Our target is a DUF5133 domain-containing protein from an unclassified Streptomyces: MLHPTPGDLRAALSCYADAVIEDERHSTPDTVRRREDTAYTLCVMTGVNEVRQALHTADTLLRTGAPKVTTLPKGGRRSAPTRPKRTDTAAV

Our starting binder is a nanobody, numbered sequentially along its chain rather than by an antibody scheme: EVQLLESGGGEVQPGGSLRLSCAASGFTFGIFLMSWYRQAPGKQREWVSTILLEDLTNYAESVKGRFTISRDNAKNTLYLQMSSLRAEDTAVYYCATLVYYDEGGGTRERTYWGQGTLVTVKP

The predicted pose of the binder on its target:
């Protein structure tokens, strides 16, 4: 897949933020889908499968210009139905 | 737990300026999207501004060009610089943040709200 430009990434982030705002204001099946679609776009652009990781990767790319490791977690772990509490790691 | 505390509200004359702050604590969760909302007496709460990451900002049309949202990630603090204030900007201002966490079968998202700070622009 093509490497996203900073402009493309910023546009995708803005779309995601708008979708979240609309879904929080008045949640409907359409606002939920737009939020999911914009999150998916971020995941595709950053090469990960989860929006939190996509946001971390996007943050790194925009701040430093250096690519972040965007591969899925090693070791065969799945995004299982039940998972441990994730760490809230704005600093990671 | 995530807690949000707004400050900096007060009375100001039309055309004046104020800077609101929102201190966030409880950082076992990521905070990537932060927003300001406001609620005037007798009206519904309305969106004012959002920042994603450090510098992706968006504003309601009614405040564009007059308000500036920013954040200091080292201090985990959100700001709203308000200038050219008008009587219609009188409201309680709330900060809100989206936090990501794991629960049950996947990653969850939850919005946390502060208790608000009052801004009064006297006619």
């Amino acid at each position: 897949m093509l490497h996203p430009t900073p402009g493309d990434l910023r546009a995708a982030l803005s779309c995601y933020a708008d979708a979240v705002i609309e879904d929080e204001r008045h949640s409907t099946p359409d606002t939920v889908r737009r939020r999911e679609d914009t999150a998916y776009t971020l995941c595709v652009m950053t090469g990960v499968n989860e929006v939190r990781q996509a946001l971390h990767t996007a943050d790194t790319l925009l701040r430093t210009g250096a690519p972040k490791v965007t591969t899925l977690p090693k070791g065969g772990r799945r995004s299982a139905p039940t998972r441990p509490k994730r760490t809230d790691t704005a600093a990671v | 737990e995530v807690q949000l505390l707004e400050s900096g509200g007060g009375e100001v004359q039309p055309g004046g300026s104020l800077r609101l702050s929102c201190a966030a604590s409880g950082f076992t969760f990521g905070i990537f999207l932060m927003s300001w909302y406001r609620q005037a007496p007798g009206k519904q709460r309305e969106w004012v501004s959002t920042i994603l990451l450090e510098d992706l900002t968006n504003y309601a049309e009614s405040v564009k060009g007059r308000f500036t949202i920013s954040r200091d990630n080292a201090k985990n603090t959100l700001y709203l610089q308000m200038s050219s204030l008008r009587a219609e900007d009188t409201a309680v201002y709330y900060c809100a943040t989206l936090v990501y966490y794991d629960e049950g079968g996947g990653t969850r998202e939850r919005t946390y709200w502060g208790q608000g700070t009052l801004v009064t622009v006297k006619p």

The site is almost entirely helical. The target offers nonpolar side chains at Leu13, Ala17, Val20, Ile21, Val51 and Leu55, interspersed with charged ones such as Arg10, Asp18, Glu24, Arg35 and Arg52. The nanobody's CDR2 covers the stretch from Arg10 to Ile21, CDR1 touches Ala17, Val20 and Leu55, and CDR3 reaches Tyr16, Glu24, Arg35 and the region around Arg52. Every structure and every effect on binding we discuss is computed, not measured.

## Thr28Ser and Phe29Thr

With Thr28Ser and Phe29Thr introduced in CDR1, predicted affinity falls, so we keep the starting design. Neither original residue holds a steady contact with the target, and the variant cannot be placed reliably, so the contacts leave this loss unexplained.

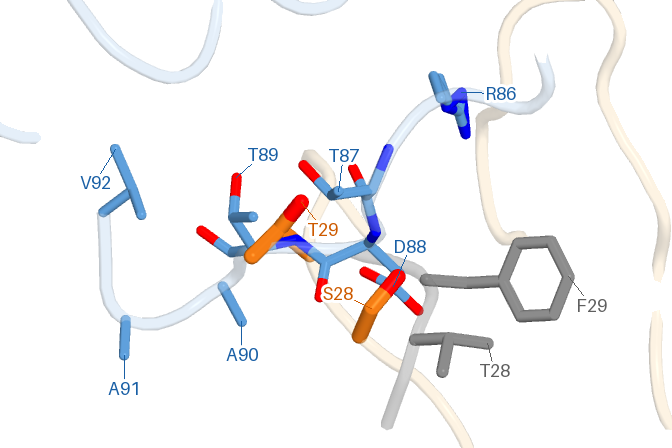
Thr28Ser and Phe29Thr are overlaid on the earlier pose near target residues Arg86 to Val92, with old side chains gray, new ones orange and target residues blue. In every panel, a dashed line is a polar contact in that particular model; the text counts only contacts that most of the models share.

## Thr28Leu and Tyr100Leu

The Thr28Leu and Tyr100Leu variant is predicted to perform worse than the best design so far. In CDR3, Tyr100 hydrogen-bonds to target Tyr16 and rests against Val51, Arg52 and Leu55. The variant has no dependable pose. Leucine may cover that patch less well than a flat ring, though the CDR1 change could also contribute.

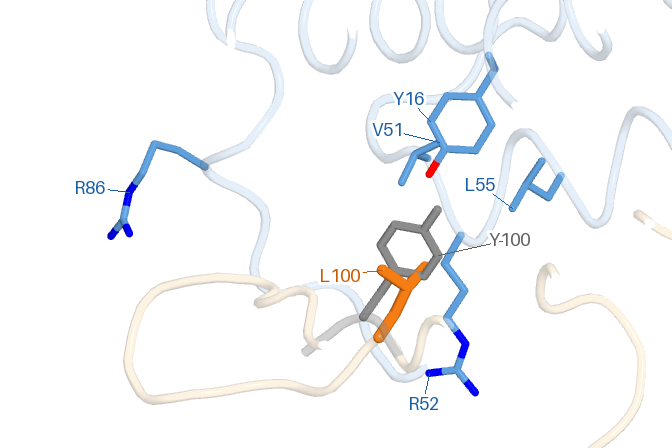
Tyr100Leu is shown with target Tyr16, Val51, Arg52 and Leu55.

## Phe27Tyr and Val99Ile

In the modelling, Phe27Tyr in CDR1 with Val99Ile in CDR3 appears to compromise binding. One adds a hydroxyl and the other a single carbon, at positions that do not steadily touch the target. The variant's placement is uncertain, and we have no contact to blame.

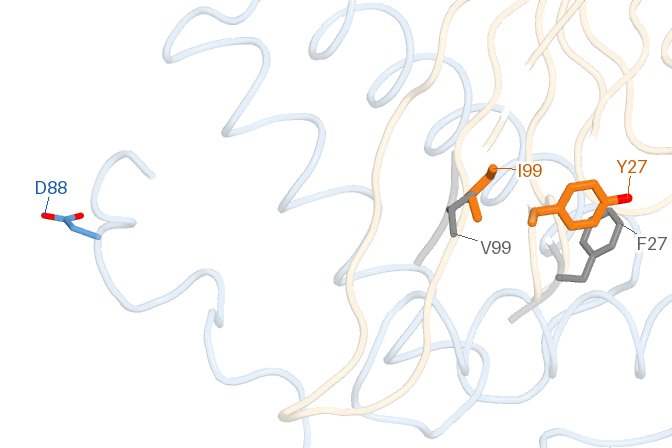
Phe27Tyr and Val99Ile appear with target Asp88.

## Leu33Pro and Tyr100Phe

The Leu33Pro and Tyr100Phe variant is expected to bind far less tightly than the best design so far. Leu33, in CDR1, lies against target Ala17 and Val20. Proline has less reach and constrains the backbone, which could explain why no clear pose emerges. Phenylalanine keeps the ring at binder position 100 but drops its hydroxyl, and this pair cannot separate the two effects.

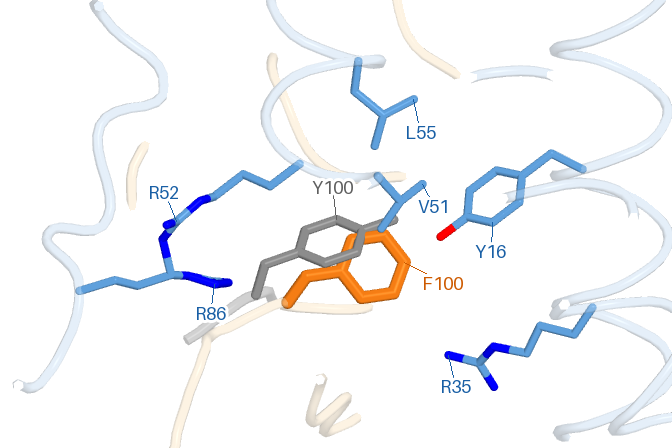
Tyr100Phe is overlaid on the earlier pose beside target Tyr16, Val51, Arg52 and Leu55.

## Leu56Asp and Arg108Asn

With Leu56Asp and Arg108Asn, computed affinity drops sharply. Leu56, in CDR2, leans on target Arg10 and Leu13, while Arg108, in CDR3, has no regular partner. You might expect aspartate to suit an arginine, but it would also put a charge beside a leucine. That may be the cost, although we have no trustworthy pose to check.

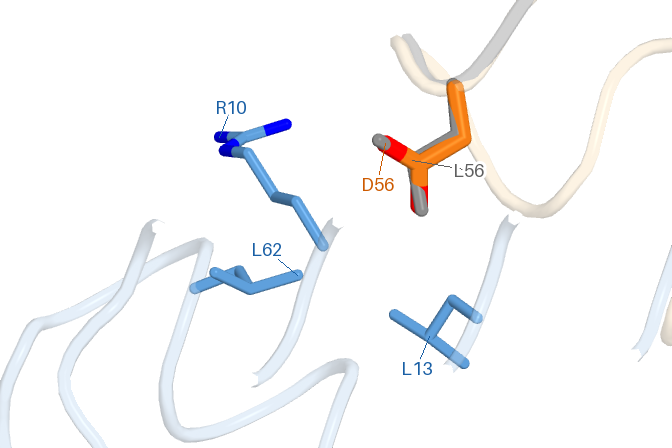
Leu56Asp is overlaid on the earlier pose with target Arg10, Leu13 and Leu62.

## Tyr100Val and Glu109Gln

The Tyr100Val and Glu109Gln variant performs far worse in prediction than the best design so far, and its position on the target is unresolved. Both changes are in CDR3. Valine is probably too short to span target Tyr16 and the patch around Leu55, and neutral glutamine cannot keep the salt bridge to target Arg35. Either could matter.

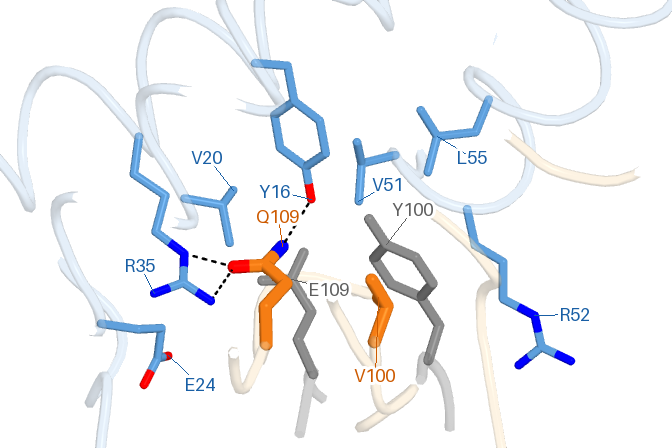
Tyr100Val and Glu109Gln are shown with target Tyr16, Arg35, Val51, Arg52 and Leu55.

## Thr107Trp and Thr111Ser

Together, Thr107Trp and Thr111Ser appear to compromise modelled binding severely. These CDR3 threonines hydrogen-bond to target Glu50 and Glu24, respectively. Tryptophan replaces a small hydroxyl-bearing side chain with a bulky ring system, while serine keeps the hydroxyl but loses a methyl that may help it sit against Glu24. With no reliable pose, these remain possible causes.

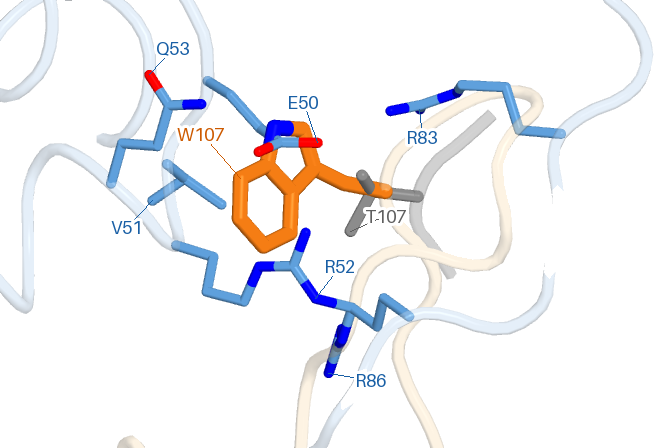
Thr107Trp is overlaid on the earlier pose near target Glu50, Val51, Arg52 and Gln53.

## Gly104Gln and Glu109Phe

We expect the Gly104Gln and Glu109Phe variant to bind much less tightly than the best design so far, which is still our starting design. Gly104 has no steady target contact, though replacing it may restrict CDR3. Phenylalanine cannot form a salt bridge with target Arg35, so that charge pair is again a suspect. The variant finds no convincing placement.

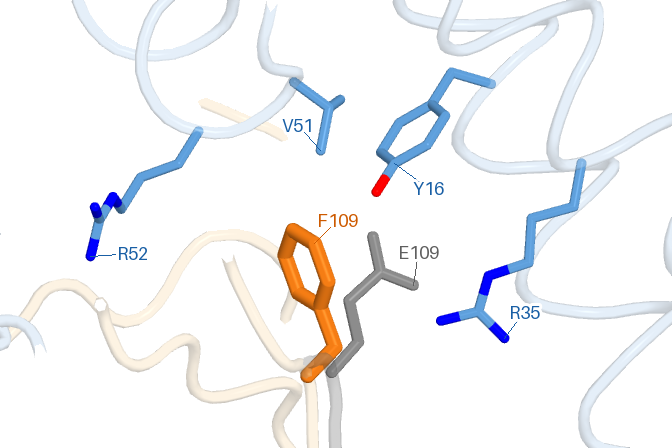
Glu109Phe is overlaid on the earlier pose with target Tyr16, Arg35, Val51 and Arg52.

## Leu56Ile and Asn58Lys

With Leu56Ile and Asn58Lys introduced in CDR2, predicted affinity rises greatly, and we carry both forward. Ile56 keeps the contacts with target Arg10 and Leu13 and adds Ser14. Where Asn58 offers a hydrogen bond to target Asp18, Lys58 forms a salt bridge with it, hydrogen-bonds to Ser14 and lies against Ile21.

Lysine's long carbon chain and charged tip plausibly suit this partly oily, partly acidic helix face, though the credit belongs to the pair. The pose also shifts: binder Ile31 meets target His56 and Asp59, and binder Phe32 moves from target Leu55 to Arg52.

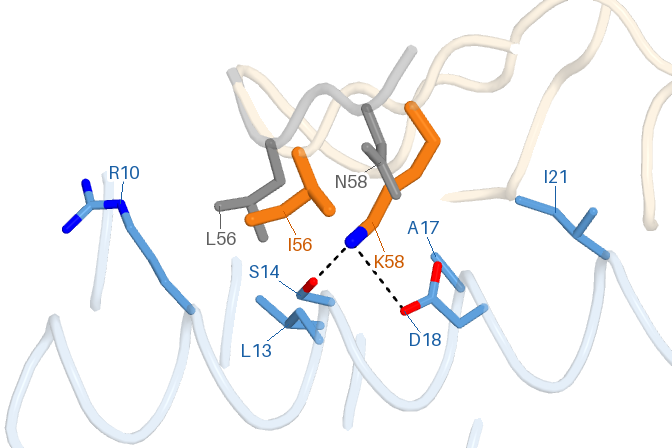
Leu56Ile and Asn58Lys are shown with target Arg10, Leu13, Ser14, Asp18 and Ile21.

## Leu33Val and Ile56Thr

The Leu33Val and Ile56Thr variant is predicted to fare far worse than the best design so far. The nanobody adopts a different pose. Its residue 33 loses target Ala17 and Val20, and its residue 56 leaves target Arg10, Leu13 and Ser14 to graze Arg52 and His56. Shrinking both hydrophobic side chains, and making one polar, probably loosens the hold on that helix.

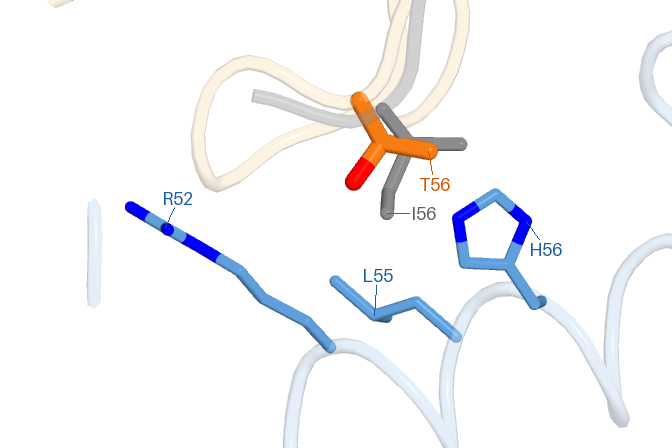
Ile56Thr is shown near target Arg52, Leu55 and His56, with the old binder laid onto the new pose.

## Leu53Gln and Glu54Lys

By computation, Leu53Gln with Glu54Lys appears to weaken binding greatly. In CDR2, Leu53 nestles against target Leu13, Ala58 and Asp59, whereas glutamine rests on Arg10. Binder residue 54, previously without a steady partner, only brushes target Gly7. As the pose shifts, binder Ile31 and Phe32 lose their contacts too. A polar amide may be a poor substitute for leucine here, but the neighbouring charge reversal could share the blame.

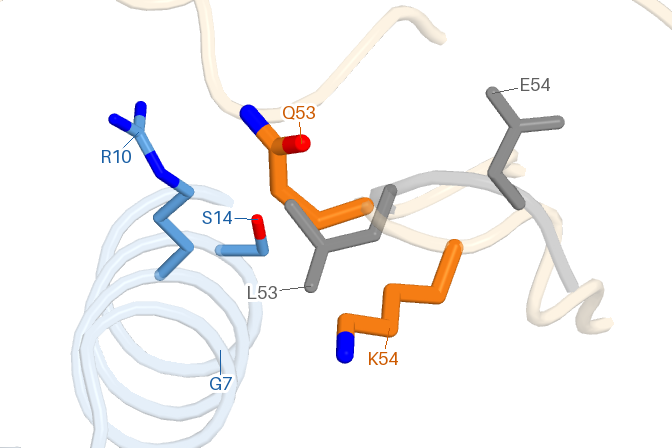
Leu53Gln and Glu54Lys are shown near target Gly7, Arg10 and Ser14, with the old binder laid onto the new pose.

## Tyr100Phe and Gly106Tyr

The Tyr100Phe and Gly106Tyr variant is expected to bind more tightly than the best design so far, and both CDR3 changes stay. Phe100 gives up the hydrogen bond to target Tyr16 but still covers Val51, Arg52 and Leu55, so the hydroxyl looks dispensable here. That points toward proline as the likelier problem in the earlier pairing with Leu33Pro.

Binder residue 106 makes no steady contact before or after, but the pose adjusts. Binder Phe32 trades target Arg52 for Leu55 and His56, binder Thr107 gains a hydrogen bond to Arg52, and binder Ile31 lets go of His56 and Asp59. We cannot say which change drives the gain.

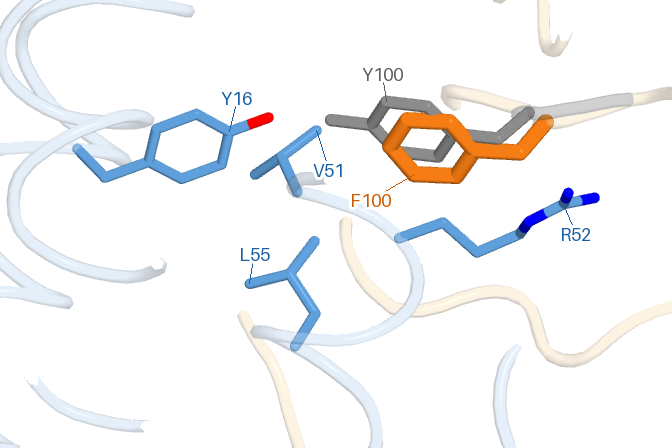
Tyr100Phe appears with target Tyr16, Val51, Arg52 and Leu55.

## Phe29Lys and Leu98Gln

With Phe29Lys and Leu98Gln, predicted affinity holds about steady, and we keep neither. In CDR1, residue 29 loses a glancing contact with target Arg52. In CDR3, residue 98 exchanges faint contacts with target Tyr16, Val20, Glu24 and Arg35 for a hydrogen bond to Tyr16 as the pose shifts. A new hydrogen bond need not pay, perhaps because its partners must give up water to form it.

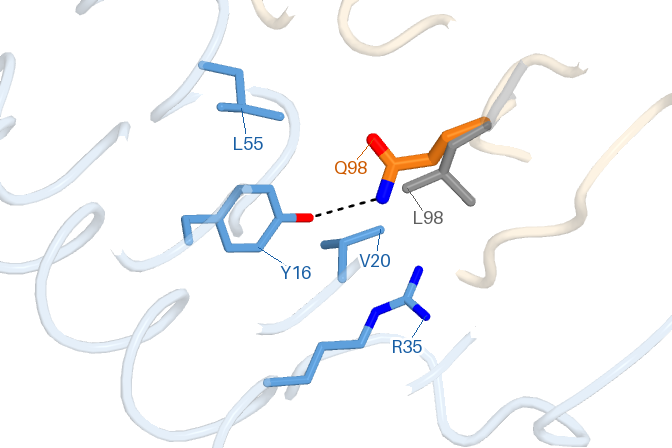
Leu98Gln is shown near target Tyr16, Val20, Arg35 and Leu55, with the old binder laid onto the new pose.

## Leu53Ile and Glu109Leu

The Leu53Ile and Glu109Leu variant performs worse in the modelling than the best design so far. Ile53 keeps target Leu13 and Asp59 but misses Ala58, and Leu109 touches target Arg35 without the salt bridge. In the shifted pose, binder Leu52 gains target Leu55, while binder Phe32 loses Leu55 and His56 and binder Thr107 no longer leans on Arg52. Both the altered branching and the missing charge may contribute.

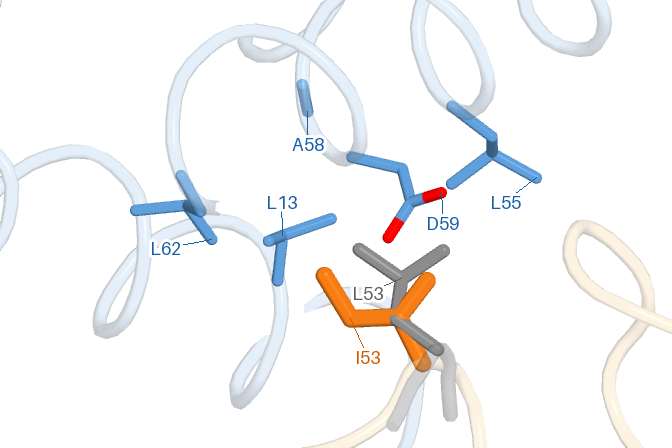
Leu53Ile is shown with target Leu13, Leu55, Ala58 and Asp59.

## Thr50Val and Lys58Leu

Thr50Val with Lys58Leu, both in CDR2, appears to cost a great deal of predicted binding. Valine preserves threonine's contact with target Ile21. Leucine, however, only rests on target Ser14, losing the hydrogen bond there, the Asp18 salt bridge and the contacts with Ala17 and Ile21. The binder shifts, gaining some packing at target Glu50 but losing it at Arg25 and Ala58. Removing lysine is the likelier cause, though it is not tested alone.

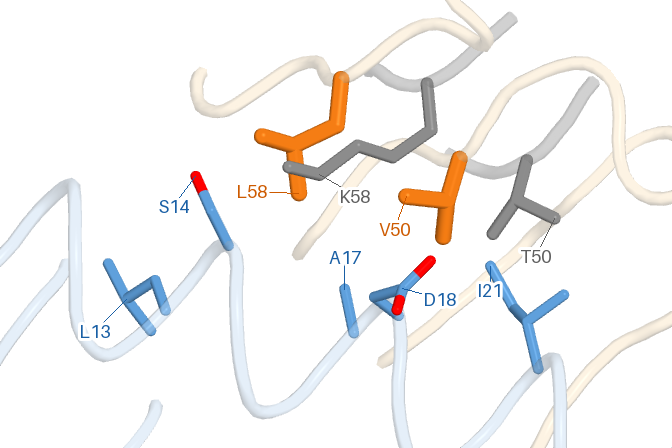
Thr50Val and Lys58Leu appear with target Ser14, Ala17, Asp18 and Ile21.

## Phe27Tyr and Gly30Ser

The Phe27Tyr and Gly30Ser variant is expected to bind about as well as the best design so far, which we retain. Neither CDR1 position steadily engages the target before or after. Phe27Tyr seems tolerated here, so its earlier loss may reflect Val99Ile or the different background.

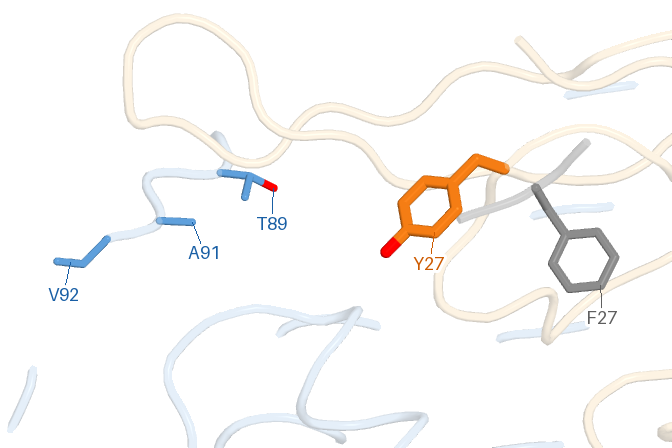
Phe27Tyr is shown with target Thr89, Ala91 and Val92.

## What this target wants

Our best design overall carries Leu56Ile, Asn58Lys, Tyr100Phe and Gly106Tyr. Its interface is confidently modelled, and it is predicted to bind far better than the start.

Here is its sequence: EVQLLESGGGEVQPGGSLRLSCAASGFTFGIFLMSWYRQAPGKQREWVSTILLEDITKYAESVKGRFTISRDNAKNTLYLQMSSLRAEDTAVYYCATLVFYDEGGYTRERTYWGQGTLVTVKP

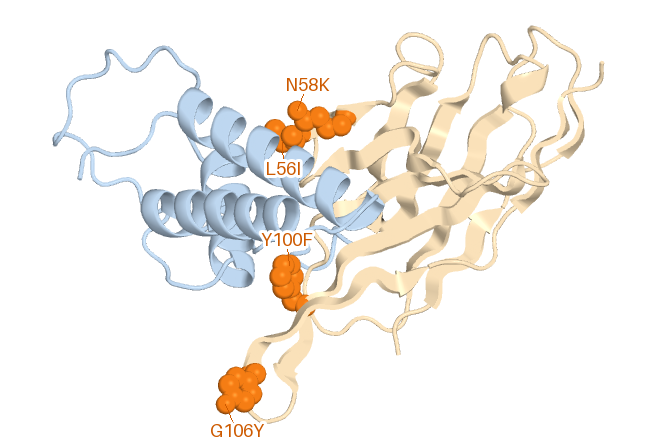
The whole final complex shows the target in pale blue and the binder in pale orange, with side chains that differ from the start as orange spheres.

Because the changes come in pairs, our advice on single positions is inference. The predictions favor a hydrophobic centre: binder Leu33 against target Val20, binder Leu53 and Ile56 around target Leu13, and an aromatic ring at binder position 100 over target Val51, Arg52 and Leu55, where phenylalanine suffices. Binder Phe32, Trp47 and Leu52 extend that surface, but are never varied.

Around it, they favor complementary polar groups: binder Lys58 for target Asp18 and Ser14, binder Glu109 for target Arg35, and binder threonines 107 and 111 for target Glu50 and Glu24. Binder Asp55 and Asp102, also unvaried, pair with target Arg10 and Arg52.

The predictions argue against shrinking the hydrophobic side chains at binder positions 33 and 100, putting proline at 33, making 53 or 56 polar, removing the charge at 58 or 109, or replacing both of those threonines. Even changes without a steady target contact deserve checking. In these models, the target favors a binder that covers its nonpolar helix faces and meets the charges beside them with opposite ones.